# Antibody variants against DOPA 4,5-dioxygenase

Our target is DOPA 4,5-dioxygenase. The site we are looking at is built around a long loop, with a helix on one side and a few strands on the other.

Here is the target sequence: MTAPRTYKYNSELAPKGFPREFDAHIYFDDSTRSFAASLREKALSAFQGQQVFTGELIPDAVGPHTQPMFEINFPRPLFTDVVLWLVRERGDLSVLVHQLTGDDHYDHTQAALRMGPQVALNYAAL

Our binder is an antibody Fv, and it starts out like this: VH: QVQLVQSGAEVKKPGASVKVSCKAFGYNFLGSPIHWVRQAPGQGLEWVGWIYPHKGRTRYAQKFQGRVTMTRDTSISTAYMELSRLRSDDTAVYYCARYSFTGPKFTLSWGQGTMVTVSS VL: DIQMTQSPSSVSASVGDRVTIACQASQYINNFLNWYQQRPGKAPQLLIYAASKLESGVPSRFSGSGSGTDFTLTINSLQPEDFATYYCQQDKNSRLTFGGGTKLEIK

This is the structural model for those sequences.
Amino acid sequence: MTAPRTYKYNSELAPKGFPREFDAHIYFDDSTRSFAASLREKALSAFQGQQVFTGELIPDAVGPHTQPMFEINFPRPLFTDVVLWLVRERGDLSVLVHQLTGDDHYDHTQAALRMGPQVALNYAAL
Amino acid sequence: QVQLVQSGAEVKKPGASVKVSCKAFGYNFLGSPIHWVRQAPGQGLEWVGWIYPHKGRTRYAQKFQGRVTMTRDTSISTAYMELSRLRSDDTAVYYCARYSFTGPKFTLSWGQGTMVTVSS
Amino acid sequence: DIQMTQSPSSVSASVGDRVTIACQASQYINNFLNWYQQRPGKAPQLLIYAASKLESGVPSRFSGSGSGTDFTLTINSLQPEDFATYYCQQDKNSRLTFGGGTKLEIK
């Protein structure tokens, strides 16, 4: 019998006062870079004043992510708002939404949701 | 206002190491890559590498692989670049720069630079 | 890595002249190219992004053109403050590479 995994706040990954229980990674390429930049600006506006962190566009692969991306980090109470916003606004971009449990491999596999075309992950980099 | 403040000038002997710091102000340190770029006296700009403070992921220019290490301390919003086994041709001004999207473009916000002199 | 070849390495010119600086990438970089101006003892400052777009506050005598692999910075009617070193820089990926620079000197 195994206890359920619980969400973990990791202050190294977010400023104090910005609980980070989920990451959304929004992927792009050369042809969608402009759209991704515009989407990021919309996210900054849509979640202004809320406990949502929106990172800069990273125009290269980083860690397990095999395409350029930017990220949105958010707590559980905002899950529905952020996820449904991405459903409406992401267009053709692929999105990976995953939990932050402290187990990176689990987070990017069993604890992950995907939107749009699947982007392969480099699991060795986890 | 975005500001990057670097540590002071260093004088080192060949074979030593140097660690340059870059303290960030006025933005969320975790979300923007910090690039390191150097410029030898009278020479052009040379990219050394970058660190993404989120999880500390790094990428180094091939020339510096094995000699450079980039780290950060998220509690004080500070990035570090350490270069080991210094040679006289490592004498340069070392800049940190924040790479960020500002409107329709990516921009670099530069620190003031740190002069590293390697001499016998 | 993407190599950036910049020419000429230096140019002598007079106030009022038109100067053209070329930059070539070793592979296709679309329009992901920036131009920087660097004055002695100062960090570089952005002039042009996306190959042809002027940064806020940059005089209209500066212009950029090109895409793919071949790019040009043009300065019309040089002013005394334009005597500096100019760099092209690719940002197609996060491994930023710069051209070798073009030093613009007063004649």

I mark antibody residues HC for heavy chain or LC for light chain, numbered sequentially along each, and residues without a chain label belong to the target. Every structure and effect here comes from computer prediction, not measurement.

The target's loop runs from F53 to H65, mixing nonpolar residues such as L57, I58, P59 and V62 with the acids E56 and D60. The helix presents D30, R33, A37 and E41, and the strands add M69, E71 and N73. Each mutant is compared with the best design so far, which I call the working design.

## 1. LC K92N

We begin in CDR-L3, where LC K92 forms a salt bridge with D30 on the target's helix. If the binder takes on LC K92N, its engagement with the target will likely be severely impaired, so we keep the lysine.

The mutant cannot be placed reliably on the target, which leaves no new contacts to inspect. Asparagine is short and neutral, so losing the salt bridge is a reasonable explanation.

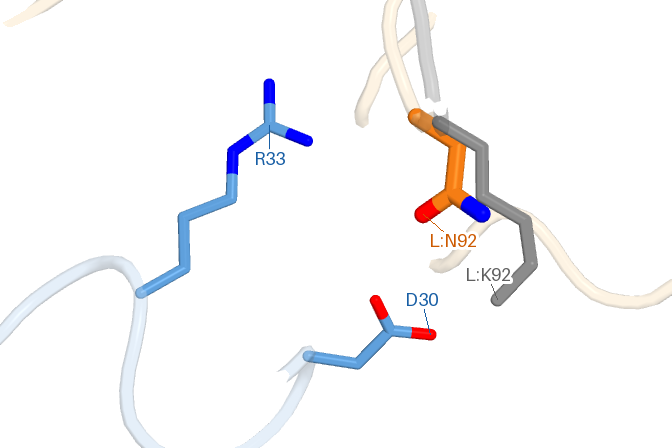
LC K92N is laid onto the earlier pose beside D30 and R33, with the old side chain gray, the new one orange and target residues blue. Each close-up shows one of several predicted models, with close polar atoms joined by dashes; the discussion ignores those that don't recur across predictions.

## 2. LC K92D

Now the same lysine, the partner of D30, becomes aspartate. Once LC K92D is introduced, the predicted interaction weakens sharply, and the working design stays as it is.

Again there is no trustworthy pose. An acid here would give up the salt bridge and probably repel D30 as well.

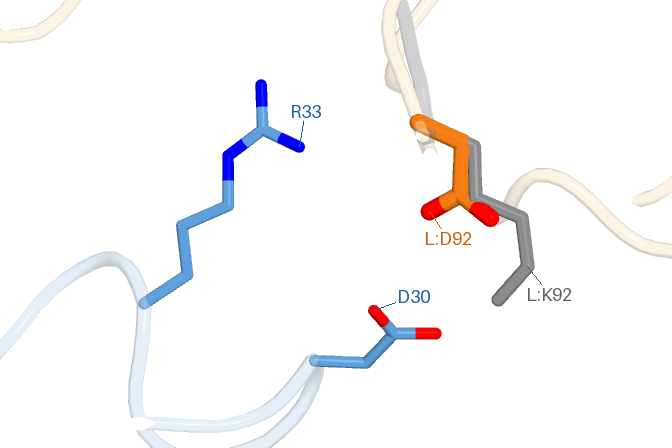
LC K92D is laid onto the earlier pose near target D30 and R33.

## 3. HC Y99F, HC F101V and LC K92D

This mutant combines LC K92D with HC Y99F and HC F101V in CDR-H3. HC Y99 rests on P59, while HC F101 lies against A37 and E41 and hydrogen-bonds through its backbone to E56. Predicted binding under these edits is greatly impaired, and we keep none of them.

No dependable pose emerges. Since LC K92D does great damage by itself, we learn little about the heavy-chain edits.

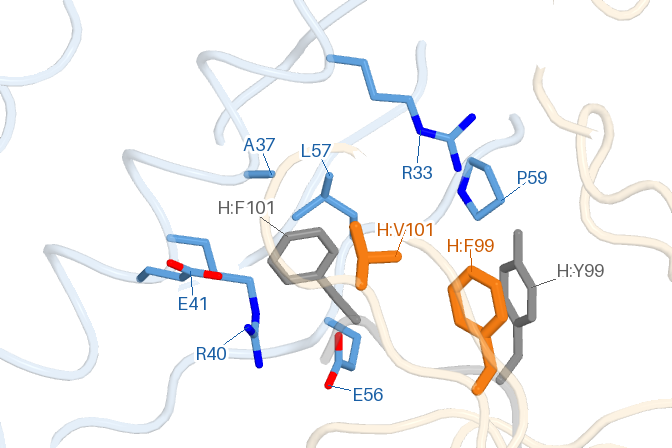
HC F101V and HC Y99F appear with target residues including A37, E41, E56 and P59.

## 4. HC F106D

HC F106, also in CDR-H3, sets its ring against R33, L57 and P59, and here it becomes aspartate. Think of HC F106D as a large downgrade to predicted binding. The phenylalanine stays.

You might expect an acid to pair with R33, but the pose is too uncertain to tell. Presumably a small, charged side chain cannot replace the ring's nonpolar packing in this design.

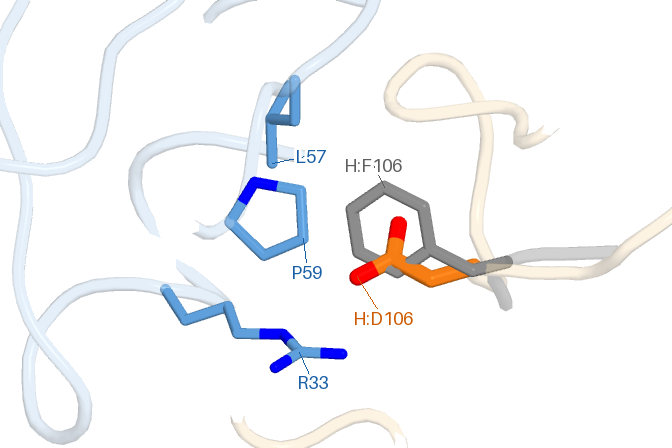
HC F106D is laid onto the earlier pose beside target R33, L57 and P59.

## 5. LC D91N

Back in CDR-L3, LC D91 holds R33 through a salt bridge and a backbone hydrogen bond. If the binder takes on LC D91N, its engagement will likely be greatly enhanced. This becomes the working design.

Asparagine keeps the backbone bond and replaces the salt bridge with a hydrogen bond. Meanwhile, CDR-H3 rearranges its contacts. HC Y99 settles against E56 and bonds to the backbone of L57, HC F101 trades A37 for R33, and HC F106 lets go of R33 and L57. Losing a salt bridge hardly explains a gain, so the benefit may come from this reseating of the neighboring loop.

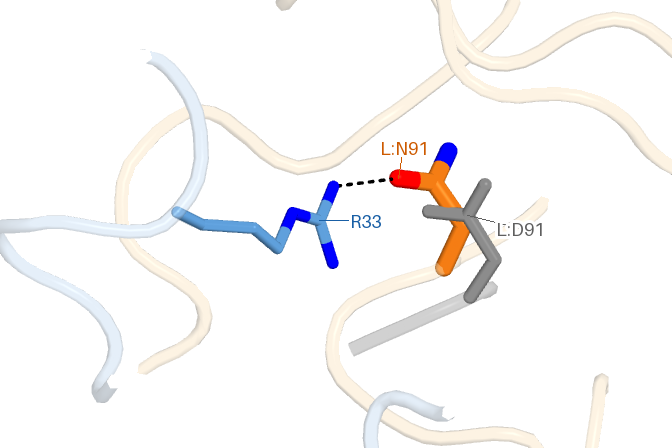
LC D91N is shown with target R33.

## 6. HC F106E

HC F106 now has no consistent contact with the target, and we change it to glutamate. Once HC F106E is introduced, the modelled interaction weakens drastically, so we set this mutant aside.

The glutamate does form a salt bridge with R33. However, LC N91 loses its side-chain bond to that arginine, HC Y99 loses its bond to L57, and HC P33 shifts from I58 to E56. In this setting, the new charge pair seems not to repay the disturbance around it.

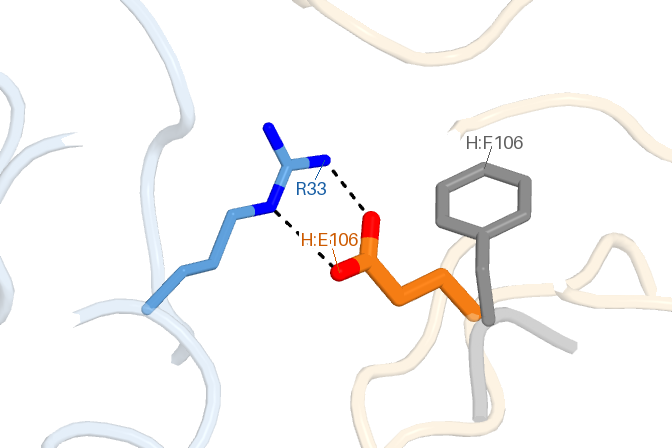
HC F106E is shown with target R33.

## 7. LC F32Y

In CDR-L1, LC F32 leans on D30 and R33, and tyrosine adds a hydroxyl to that ring. Predicted binding under LC F32Y is impaired, and we keep phenylalanine.

The tyrosine stays against R33 and hydrogen-bonds to the backbone of D30. Other contacts appear too, although HC F101 leaves P59. The contacts don't clearly explain the decline.

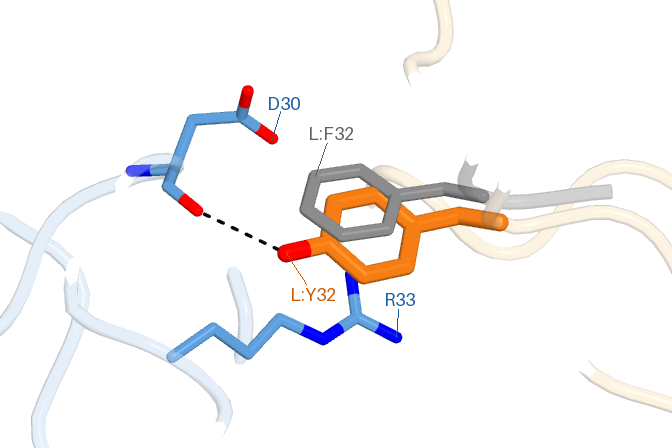
LC F32Y appears beside target D30 and R33.

## 8. HC Y99Q, HC F101M and LC F32T

Here three aromatic rings go at once, through HC Y99Q, HC F101M and LC F32T. HC Y99 touches E56 and bonds to L57, HC F101 spans R33, E56, L57 and P59, and LC F32 covers D30 and R33. Think of this set as a major downgrade to expected binding. The working design stands.

Glutamine preserves the bond to L57, and methionine retains much of the old ring's reach, but both lose their packing against E56. Threonine only grazes R33. Thinner packing is a plausible cause, though we cannot blame any single edit.

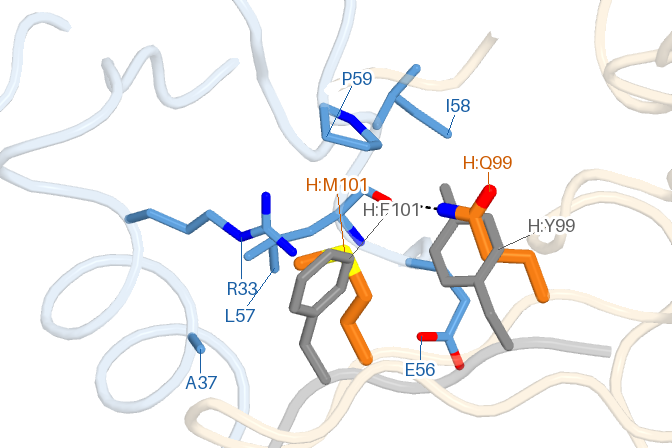
HC F101M and HC Y99Q appear with target residues including R33, E56, L57 and P59.

## 9. HC L30Y, HC H54Y and HC G103F

Next, HC L30Y, HC H54Y and HC G103F enlarge a residue in each heavy-chain CDR. HC L30 brushes L13 and F53, HC H54 rests on F53 and bonds to E71, and the backbone of HC G103 bonds to E41. If the binder takes on all three, its engagement will likely be badly impaired. None is carried forward.

The prediction offers no reliable placement. Crowding is possible, as is a need for glycine's flexibility, but this mutant cannot separate those ideas.

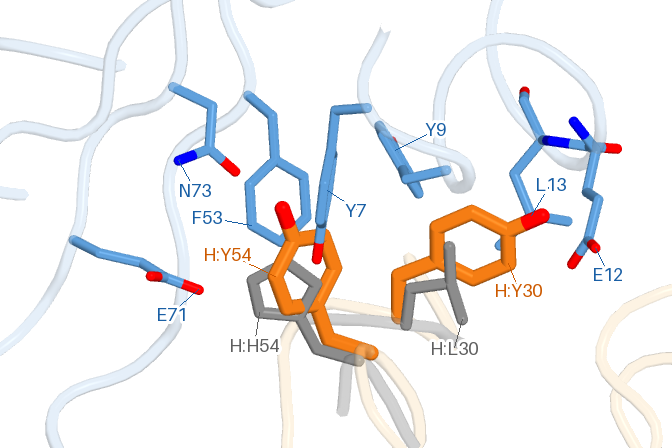
HC H54Y and HC L30Y are laid onto the earlier pose near target residues including L13, F53, E71 and N73.

## 10. HC R57W

HC R57, in CDR-H2, only skims V62, G63 and P64 at the far end of the target's loop. Once HC R57W is introduced, the predicted interaction strengthens, and we have a new working design.

Tryptophan lies against I58, V62, G63, H65 and M69. Nearby, HC W50 gains packing with I58 and HC Y52 with E71, while HC P33 leaves I58. The broad indole ring probably suits this largely nonpolar patch better than a flexible, charged arginine does.

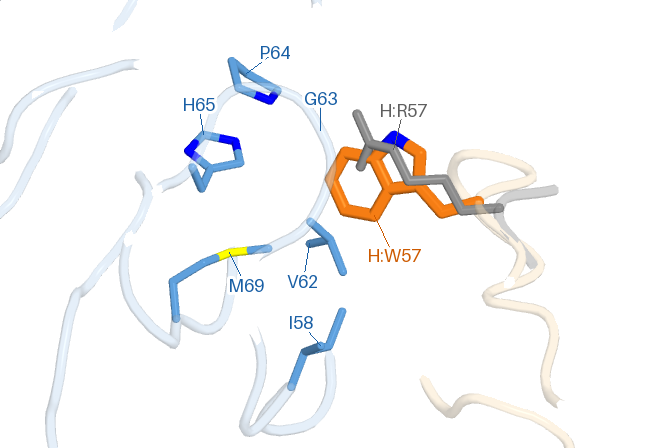
HC R57W is shown among target I58, V62, G63, P64, H65 and M69.

## 11. HC G31A

HC G31, in CDR-H1, makes a backbone-to-backbone hydrogen bond with E56. Computed binding under HC G31A is essentially preserved, and the working design keeps its glycine.

Alanine retains the bond and sets its methyl group against F53. Apparently that small contact adds little by itself.

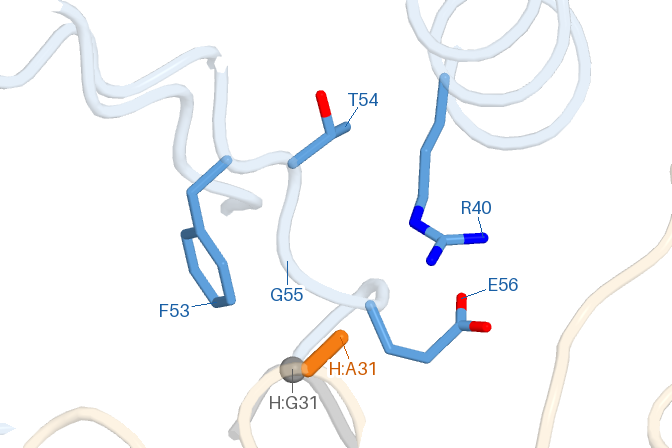
HC G31A appears with target R40 and F53 through E56.

## 12. HC Y52F, HC F101Y and LC K92V

This mutant carries HC Y52F, HC F101Y and LC K92V. HC Y52 lies against I58 and E71 and hydrogen-bonds to the latter, HC F101 still spans R33 and the loop, and LC K92 pairs with D30. Think of the combination as a downgrade to predicted binding. We leave it behind.

HC F52 keeps the packing but loses the bond to E71. LC V92 keeps a backbone bond to R33 but cannot pair with D30. HC Y101 touches R33, A37 and L57, with a backbone bond to E56. The missing polar contacts are plausible culprits, which would fit the earlier LC K92 mutants, but no edit is isolated here.

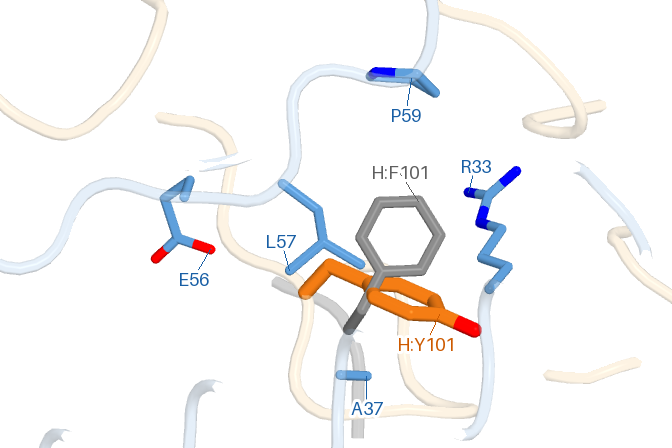
HC F101Y is shown with target R33, A37, E56, L57 and P59.

## 13. HC G31A, HC F101V and HC F106E

Now three familiar edits come together: HC G31A, HC F101V and HC F106E. Beforehand, HC G31 bonds to E56, HC F101 covers R33, E56, L57 and P59, and HC F106 has no stable partner. If the binder takes on this set, its engagement will likely be enhanced. All three enter the working design.

Alanine meets F53, valine nestles against E56 and L57 with a backbone bond to E56, and glutamate forms a salt bridge with R33.

Recall that HC G31A alone is neutral, and that HC F106E alone is very damaging in an earlier design. The HC Y99 and LC N91 hydrogen bonds lost in that mutant are lost here too, so they cannot fully explain that damage. Perhaps the smaller valine, by withdrawing from R33, lets the glutamate pair more comfortably. That remains an inference, especially as HC W57 is now present too.

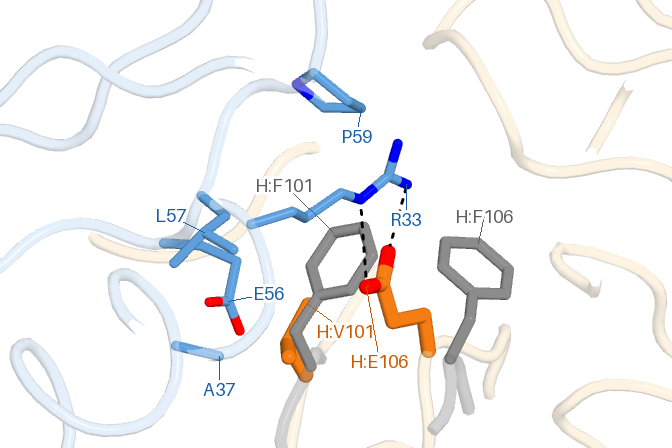
HC F101V and HC F106E appear with target R33, A37, E56, L57 and P59.

## 14. HC S100H

HC S100, in CDR-H3, makes only glancing contact with E56. Once HC S100H is introduced, the modelled interaction persists more or less unaltered, so serine stays.

Histidine adds a hydrogen bond to E56. That bond may do little more than repay the cost of taking both groups away from water.

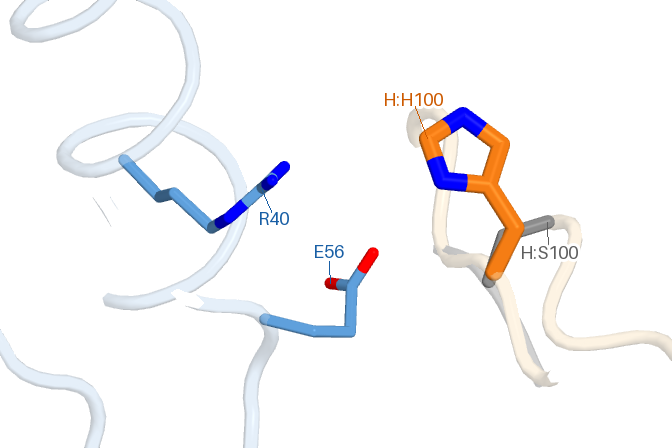
HC S100H is shown near target R40 and E56.

## 15. HC H54D

HC H54, in CDR-H2, sits against F53 and N73 and hydrogen-bonds to E71. Predicted binding under HC H54D is roughly preserved, and we keep histidine.

Aspartate stays against F53 and finds a salt bridge with K8, but it also puts a negative charge close to E71. The attraction and repulsion may about cancel.

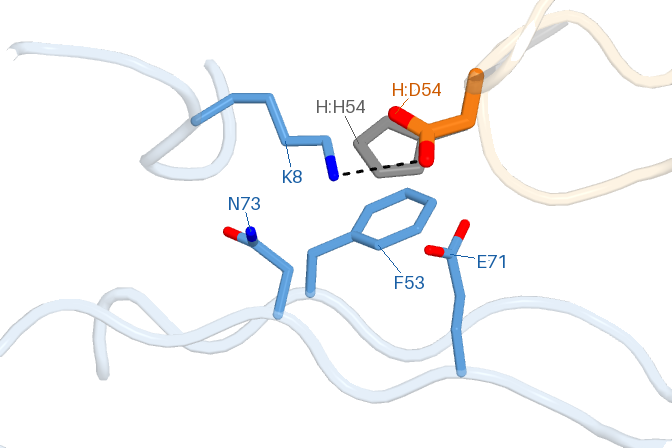
HC H54D appears with target K8, F53, E71 and N73.

## What this target wants from a binder

The best design overall is mutant 13, which carries LC D91N, HC G31A, HC R57W, HC F101V and HC F106E. Its predicted binding is far better than that of the start, and its interface is modelled with confidence.

Here is its sequence: VH: QVQLVQSGAEVKKPGASVKVSCKAFGYNFLASPIHWVRQAPGQGLEWVGWIYPHKGWTRYAQKFQGRVTMTRDTSISTAYMELSRLRSDDTAVYYCARYSVTGPKETLSWGQGTMVTVSS VL: DIQMTQSPSSVSASVGDRVTIACQASQYINNFLNWYQQRPGKAPQLLIYAASKLESGVPSRFSGSGSGTDFTLTINSLQPEDFATYYCQQNKNSRLTFGGGTKLEIK

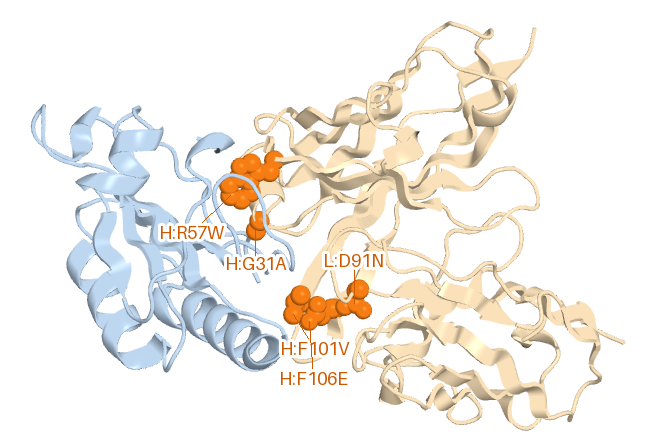
The whole final complex shows the target in pale blue and the binder in pale orange, with side chains that differ from the start as orange spheres.

At the target's helix, the predictions favor a positive side chain at LC 92 facing D30, asparagine over aspartate at LC 91, and phenylalanine over tyrosine at LC 32. For the patch around I58, V62 and M69, they favor a large aromatic, tryptophan, at HC 57 alongside HC W50. HC Y52 and HC K55 engage E71, while HC R59 and LC S94 engage D60, though none of these is tested alone.

In the middle of the site, HC Y99 lies against E56 and P59, and the backbones of HC 31 and HC 101 hold E56. Here the predictions favor alanine at HC 31, valine at HC 101 and glutamate at HC 106 as a set. HC 54 and HC 100 each tolerate a polar replacement without gain.

They argue against removing the positive charge at LC 92, placing an acid at HC 106 by itself, stripping the rings from HC 99, HC 101 and LC 32 together, or enlarging HC 30, HC 54 and HC 103 together. And they do not reliably reward an extra hydrogen bond or salt bridge, so judge each one along with what happens to its neighbors.